Biochemist: What is the target here?

Structural biologist: It is a tail fiber assembly protein from Pseudomonas, possibly just one domain of it. Proteins of this family help phage tail fibers fold and assemble.

Target sequence: MYKLTENPDAVIRLDDGSSIPRGHRWWDDYEAWLAGGNTPEPAFTDEELAAKAAAEAAAIESAWRDGEMQVAQQNVTAIDFGDESVPGTAAEWKAYWLELRAWKEGAEGWPDSAHRAARPA

Biochemist: And the binder is a nanobody, numbered sequentially along the chain.

Starting nanobody: EVQLAESGGGLVEPGGSLRLSCAASGRTSGILREGWGRQAPGKQRELVATITSGGIIYYVDSVKGRFTISRDNAKNTVYLQMNSLKPEDTAVYYCNALDPGYYSGGTQSWGQGTQVTVSS

Where does it sit?

Structural biologist: On a patch built from the target's Leu4-Pro8 stretch, the helix around Glu31-Gly36, the loop from Gly37 to Phe44, and a second helix carrying Asp46, Leu49, Lys52 and Glu56. The patch mixes greasy spots, exposed backbone and several acids. All three CDRs take part. These structures are computed, and so are the outcomes: each rise or fall in binding is a shift in a prediction model's interface score, not a measurement.

Biochemist: The first step pairs R33I in CDR1 with P100E in CDR3. How does it fare?

Structural biologist: Predicted affinity falls, so the template stays as it is. In the template, the Arg33 side chain hydrogen-bonds to the target's backbone at Leu34, Gly37 and Asn38, while Pro100 rests against Leu4. The variant's pose is too uncertain to read new contacts. Ile cannot hydrogen-bond through its side chain, which probably hurts, but P100E may share the blame.

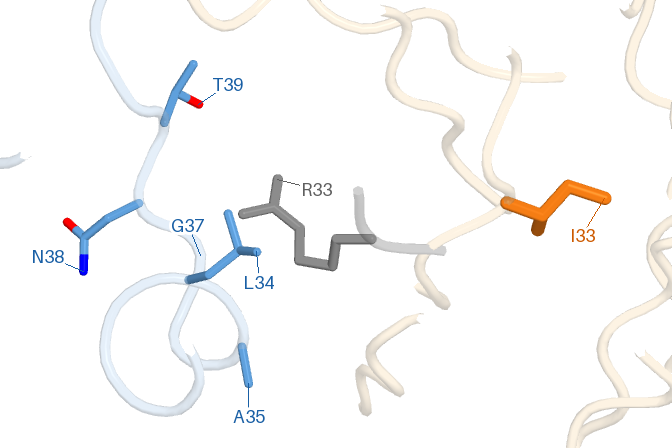
Close-up of R33I laid onto the earlier design's pose, with the old side chain gray, the new one orange and target residues Leu34, Ala35, Gly37, Asn38 and Thr39 blue. Dashes in these pictures mark polar contacts in a single prediction; the text follows the consensus of the predictions, so the two can differ.

Biochemist: The next step is Y103R with S104T, both in CDR3.

Structural biologist: Predicted binding is essentially unchanged, and the template is kept. Tyr103 packs on the target's Phe44 and Lys52; Arg103 instead forms a salt bridge with Asp46 and packs on Leu49. Position 104 has only marginal contact either way. Leu32 loses its packing on Leu4, Leu34 and Pro40, which may offset the new charge pairing.

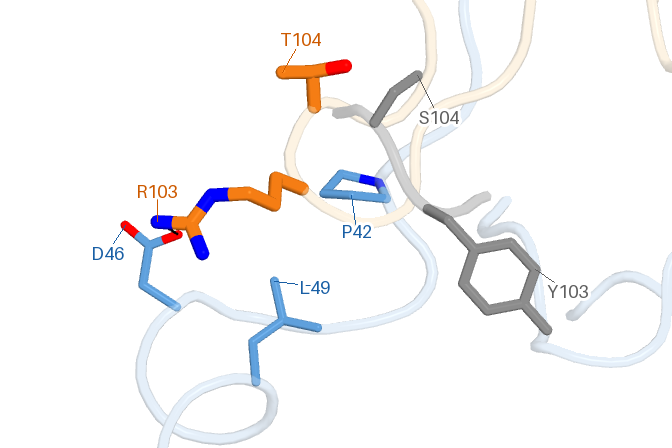
Close-up of Y103R and S104T, the old binder laid onto the new pose, with target residues Pro42, Asp46 and Leu49.

Biochemist: Now R33L in CDR1 and S53N in CDR2.

Structural biologist: This one scores far below the template, which remains in place. Ser53 only grazes the target's Glu31, so little is visibly at stake there. Leu33, like Ile, has no side-chain hydrogen bond to offer the exposed backbone, a likely part of the loss. The model gives no dependable view of the new contacts.

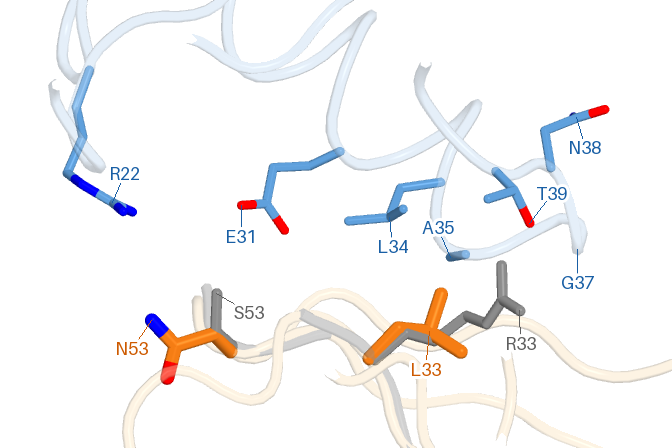
Close-up of R33L and S53N laid onto the earlier design's pose, with target residues including Glu31, Leu34, Gly37 and Asn38.

Biochemist: What about L98D and Y102V, both in CDR3?

Structural biologist: The modelled interaction gets much weaker, and neither mutation is kept. Leu98 packs on the target's Thr39, and Tyr102 on Thr5 and Pro8. Asp98 would put a charge where a greasy side chain sat, which plausibly costs binding. Val102 is also smaller than Tyr, and the pair cannot be separated.

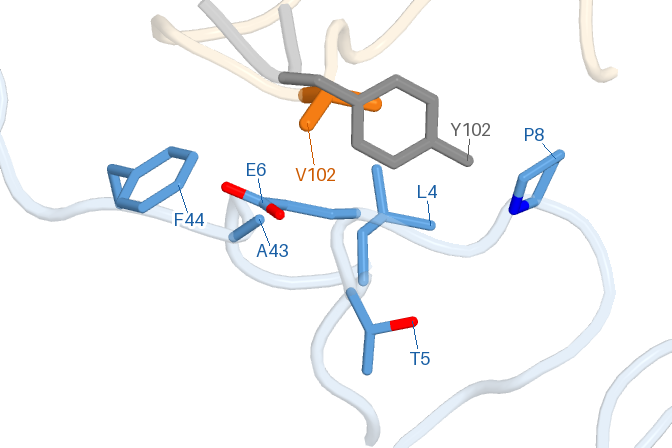
Close-up of Y102V, with target residues Leu4, Thr5, Glu6, Pro8, Ala43 and Phe44.

Biochemist: Y102V comes back in the next step, this time with T52F in CDR2.

Structural biologist: Predicted affinity again drops sharply; the template holds. Thr52 hydrogen-bonds to the target's Glu31 and packs on Leu34 and Ala35. Phe52 cannot make that hydrogen bond and is much bulkier, so it is a reasonable suspect. Y102V now appears in two large losses, but never alone, so its own effect stays open.

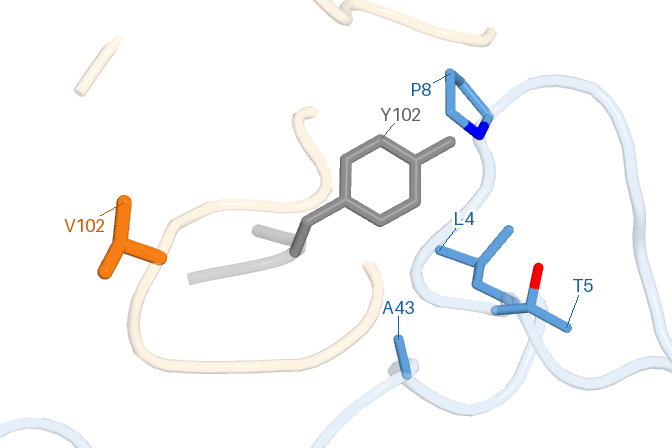
Close-up of Y102V laid onto the earlier design's pose, with target residues Leu4, Thr5, Pro8 and Ala43.

Biochemist: Next, two neighbours in CDR1: L32W and R33T.

Structural biologist: Predicted binding is greatly reduced, and the template carries on unaltered. Leu32 packs on the target's Leu4, Leu34 and Pro40, beside the Arg33 hydrogen bonds. Thr33 is polar but much shorter than Arg, so it probably cannot reach the same backbone. Whether Trp32 also does harm cannot be told from this pair.

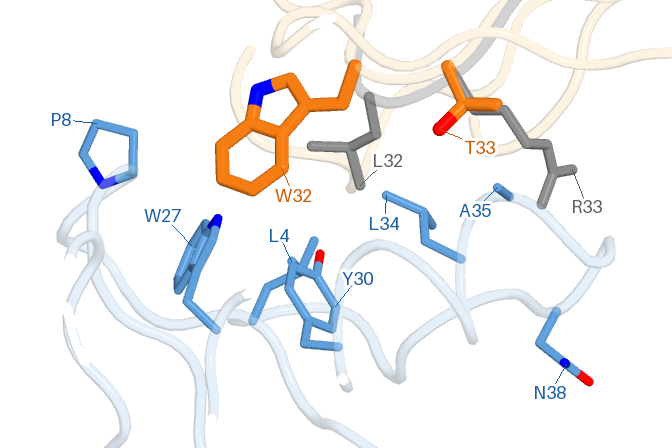
Close-up of L32W and R33T laid onto the earlier design's pose, with target residues including Leu4, Pro8, Leu34, Ala35 and Asn38.

Biochemist: Then Y58V in CDR2 with S104W in CDR3.

Structural biologist: It scores about level with the template, so the template stays. Trp104 gains a good deal: packing on the target's Thr5, Glu6 and Phe44, a side-chain hydrogen bond to the backbone of Glu6, and a backbone-to-backbone one with Ala43. Ser53 also picks up a hydrogen bond to Glu31. Against that, Val58 keeps Ala35 but loses Gly36, and Leu32 lets go of Leu34 and Pro40. The gains and losses may simply cancel.

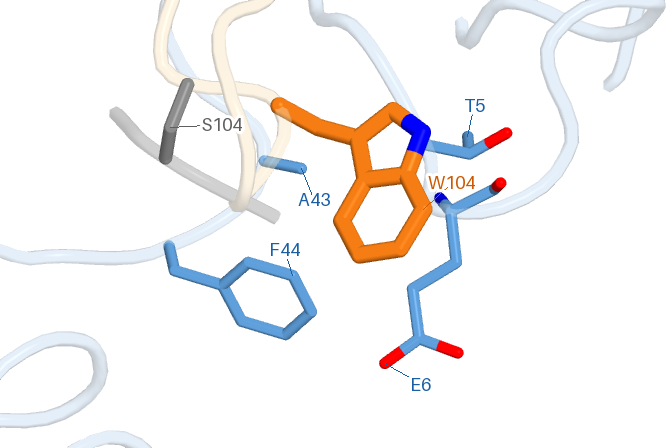
Close-up of S104W, the old binder laid onto the new pose, with target residues Thr5, Glu6, Ala43 and Phe44.

Biochemist: R33N and Y103F?

Structural biologist: Predicted affinity decreases by a large margin, and the template is retained. Asn33 can hydrogen-bond, yet it is shorter than Arg and uncharged, so reach is again the probable problem. Phe103 keeps the aromatic ring of Tyr but drops its hydroxyl; its share of the loss is unknown, as the variant's contacts are not reliably placed.

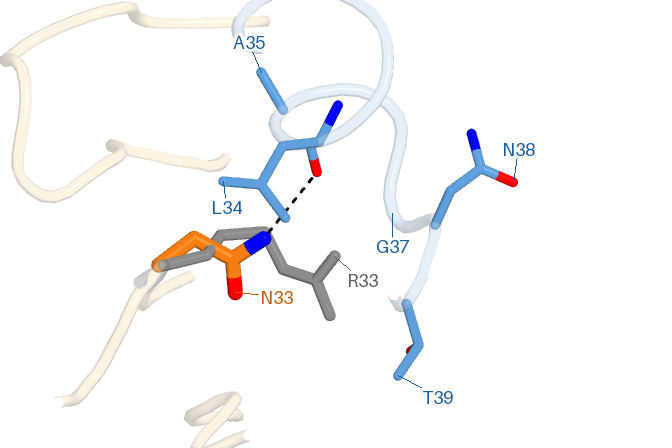
Close-up of R33N, with target residues Leu34, Ala35, Gly37, Asn38 and Thr39.

Biochemist: The next step joins Y58D in CDR2 to P100Y in CDR3.

Structural biologist: Predicted affinity rises, and both mutations enter the template. Tyr100 replaces Pro's packing on the target's Leu4 with packing on Pro8 and side-chain hydrogen bonds to the backbone of Thr5 and Glu6. Asp58 still touches Ala35, though no longer Gly36. Around them, Thr50 packs on Ala35, Ile56 reaches Ala32, and Ser104 pairs backbone to backbone with Ala43, while Leu32 loses Leu34 and Pro40. Tyr100's polar, aromatic side chain looks like a good part of the gain, though Y58D is not tested apart from it.

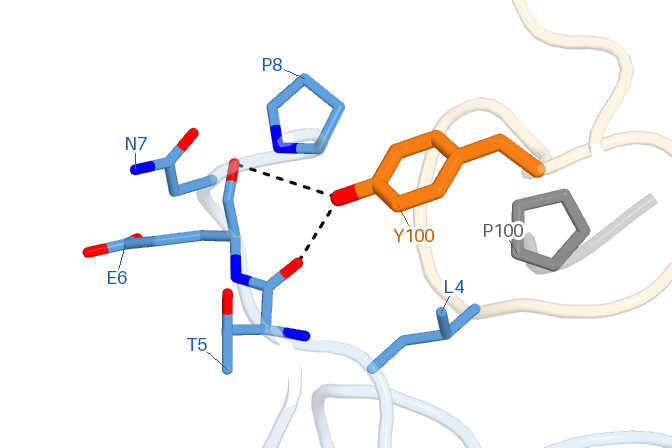
Close-up of P100Y, with target residues Leu4, Thr5, Glu6, Asn7 and Pro8.

Biochemist: On that new template, L32F and R33A in CDR1.

Structural biologist: Predicted binding collapses, and the template is unchanged. Here Leu32 packs only on the target's Leu4, while Arg33 hydrogen-bonds to the backbone of Leu34 and Asn38 and packs on Gly37. Ala33 has nothing to replace those hydrogen bonds, the likeliest cost. Phe32 remains unjudged.

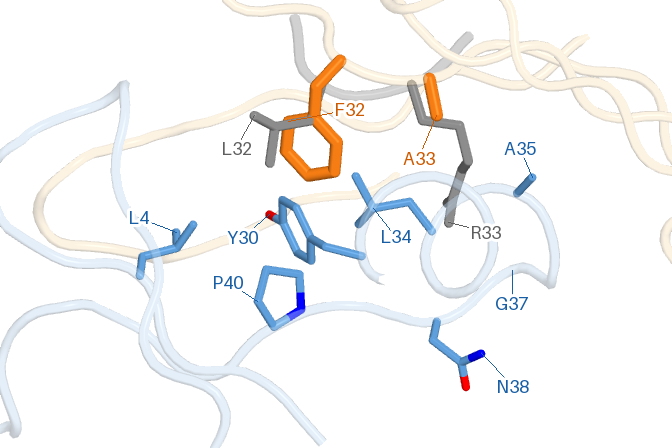
Close-up of L32F and R33A, with target residues including Leu4, Leu34, Gly37, Asn38 and Pro40.

Biochemist: R33H in CDR1, together with I56H in CDR2?

Structural biologist: The variant scores far below the template, so neither His is adopted. His33 is shorter than Arg and usually carries less charge. Ile56 packs on the target's Glu31 and Ala32, and a more polar ring may suit Ala32 less well. Either change could be responsible, and the modelled pose is too shaky to decide.

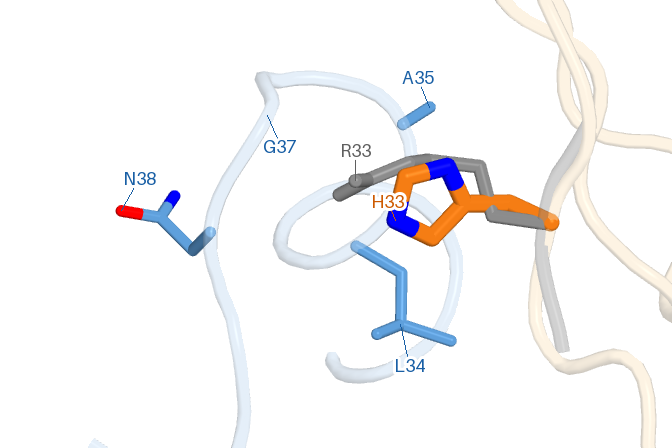
Close-up of R33H laid onto the earlier design's pose, with target residues Leu34, Ala35, Gly37 and Asn38.

Biochemist: Now G55S in CDR2 and L98T in CDR3.

Structural biologist: The modelled interaction weakens severely; the template stands. Gly55 makes only fleeting contact with the target's Glu31, whereas Leu98 packs on Thr39. Thr98 is smaller and less greasy than Leu, which fits the earlier loss with Asp98, though both came with a partner mutation.

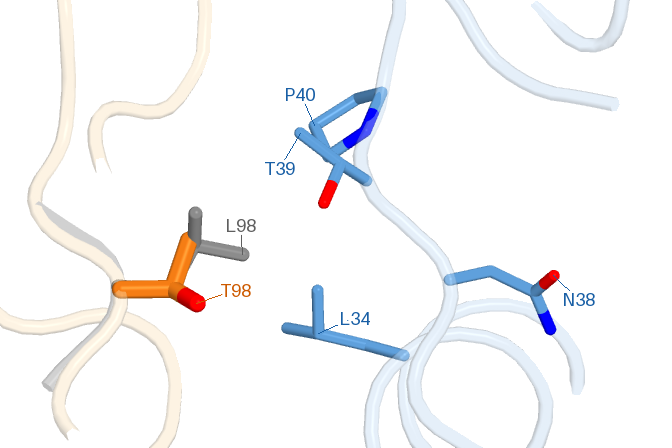
Close-up of L98T, with target residues Leu34, Asn38, Thr39 and Pro40.

Biochemist: R33K with S104Y?

Structural biologist: Predicted affinity falls, though less drastically, and the template is kept. The contacts do not explain it. Lys33 still hydrogen-bonds to the backbone of the target's Leu34 and Asn38, trading Gly37 for Leu34 in its packing. Tyr104 even adds packing on Glu6 and Phe44 while holding the backbone pairing with Ala43.

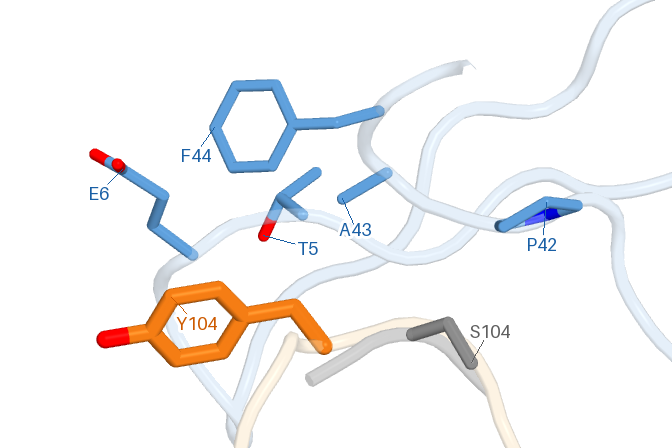
Close-up of S104Y, with target residues Thr5, Glu6, Pro42, Ala43 and Phe44.

Biochemist: Y102L and G106P, both in CDR3?

Structural biologist: Predicted binding is improved, and both mutations join the template. Tyr102 has no lasting contact in this template; Leu102 packs on the target's Glu6 and Phe44. Gly106 hardly meets the target, while Pro106 packs on Leu4, Thr39 and Pro42. Tyr103 gains Phe44, though Ser104 loses its backbone pairing with Ala43. Added greasy surface is the likely benefit, shared between the two mutations.

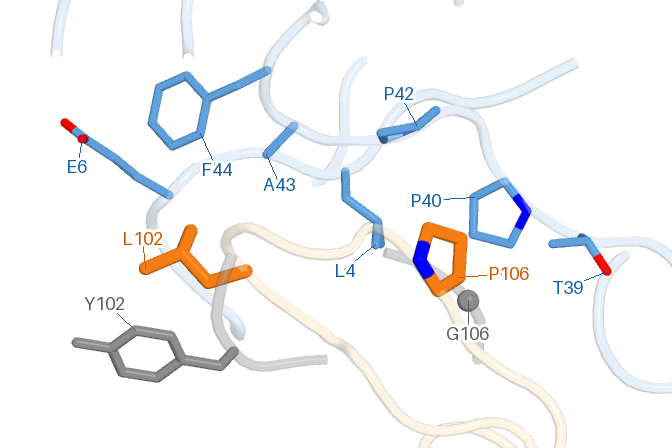
Close-up of Y102L and G106P, with target residues including Leu4, Glu6, Thr39, Pro42 and Phe44.

Biochemist: And S104G with G105R, between those two?

Structural biologist: Predicted affinity increases, and both are carried forward. Arg105 forms a salt bridge with the target's Asp46, and Gly104 restores the backbone pairing with Ala43. The cost is that Leu102 loses Glu6 and Phe44, and Tyr103 loses Phe44. The opposite charges at 105 and Asp46 probably help, but the two mutations are not separated.

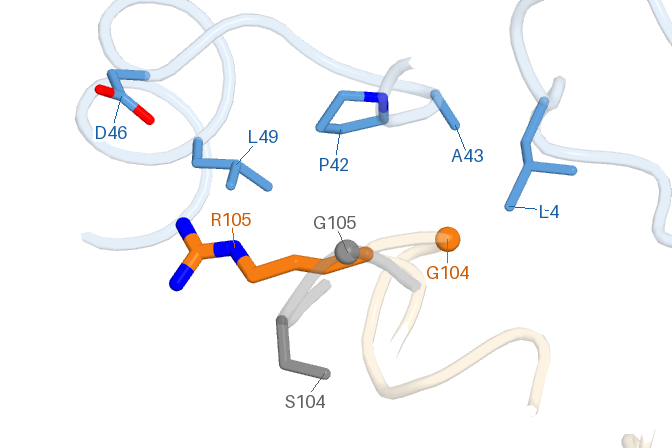
Close-up of S104G and G105R, with target residues Leu4, Pro42, Ala43, Asp46 and Leu49.

Biochemist: So which design ends up on top?

Structural biologist: That last one, carrying Y58D, P100Y, Y102L, S104G, G105R and G106P. It scores far above the starting nanobody, with moderate confidence in its predicted interface.

Final nanobody: EVQLAESGGGLVEPGGSLRLSCAASGRTSGILREGWGRQAPGKQRELVATITSGGIIDYVDSVKGRFTISRDNAKNTVYLQMNSLKPEDTAVYYCNALDYGLYGRPTQSWGQGTQVTVSS

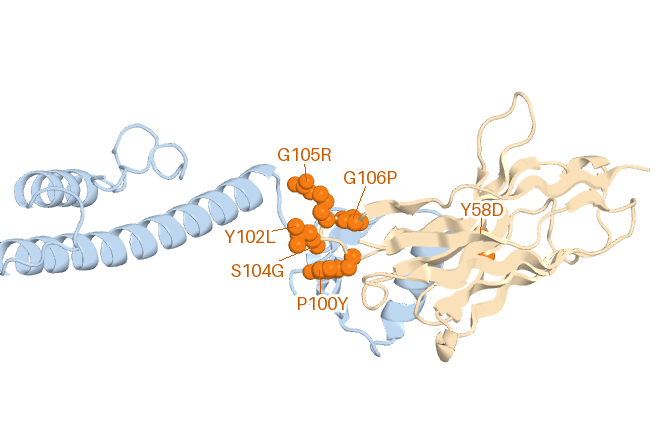
The whole final complex, target pale blue and binder pale orange, with the side chains that differ from the start as orange spheres.

Biochemist: What does this target want from a binder, then?

Structural biologist: The predictions favor Arg at 33 most consistently. Ile, Leu, Thr, Asn, Ala, His and Lys all score lower there, always with a partner mutation. A long side chain that hydrogen-bonds to the backbone of Leu34 and Asn38 seems to be needed, and Lys shows that keeping those bonds may not suffice.

Biochemist: And the rest of the surface?

Structural biologist: Near Thr5, Glu6 and Pro8, Tyr100 offers both a ring and hydrogen bonds. Leu98 against Thr39 is best left greasy: Asp and Thr both accompany large losses. Pro106 suits the Leu4, Thr39 and Pro42 surface. Asp46 invites a positive charge, with Arg105 in the best design, although Arg103 makes the same salt bridge without a net gain. At 104, bulk brings contacts but no predicted improvement, while Gly sits in the best design and pairs with Ala43. In CDR2, Thr50, Thr52 and Ile56 hold the Glu31-Ala35 helix, and the predictions give no reason to swap Thr52 for Phe or Ile56 for His.

Biochemist: What should a designer avoid?

Structural biologist: Shortening or neutralizing Arg33, putting charge or polarity at 98, and judging a mutation by its contact count alone. Most of these mutations are tested in pairs, so the individual lessons remain tentative.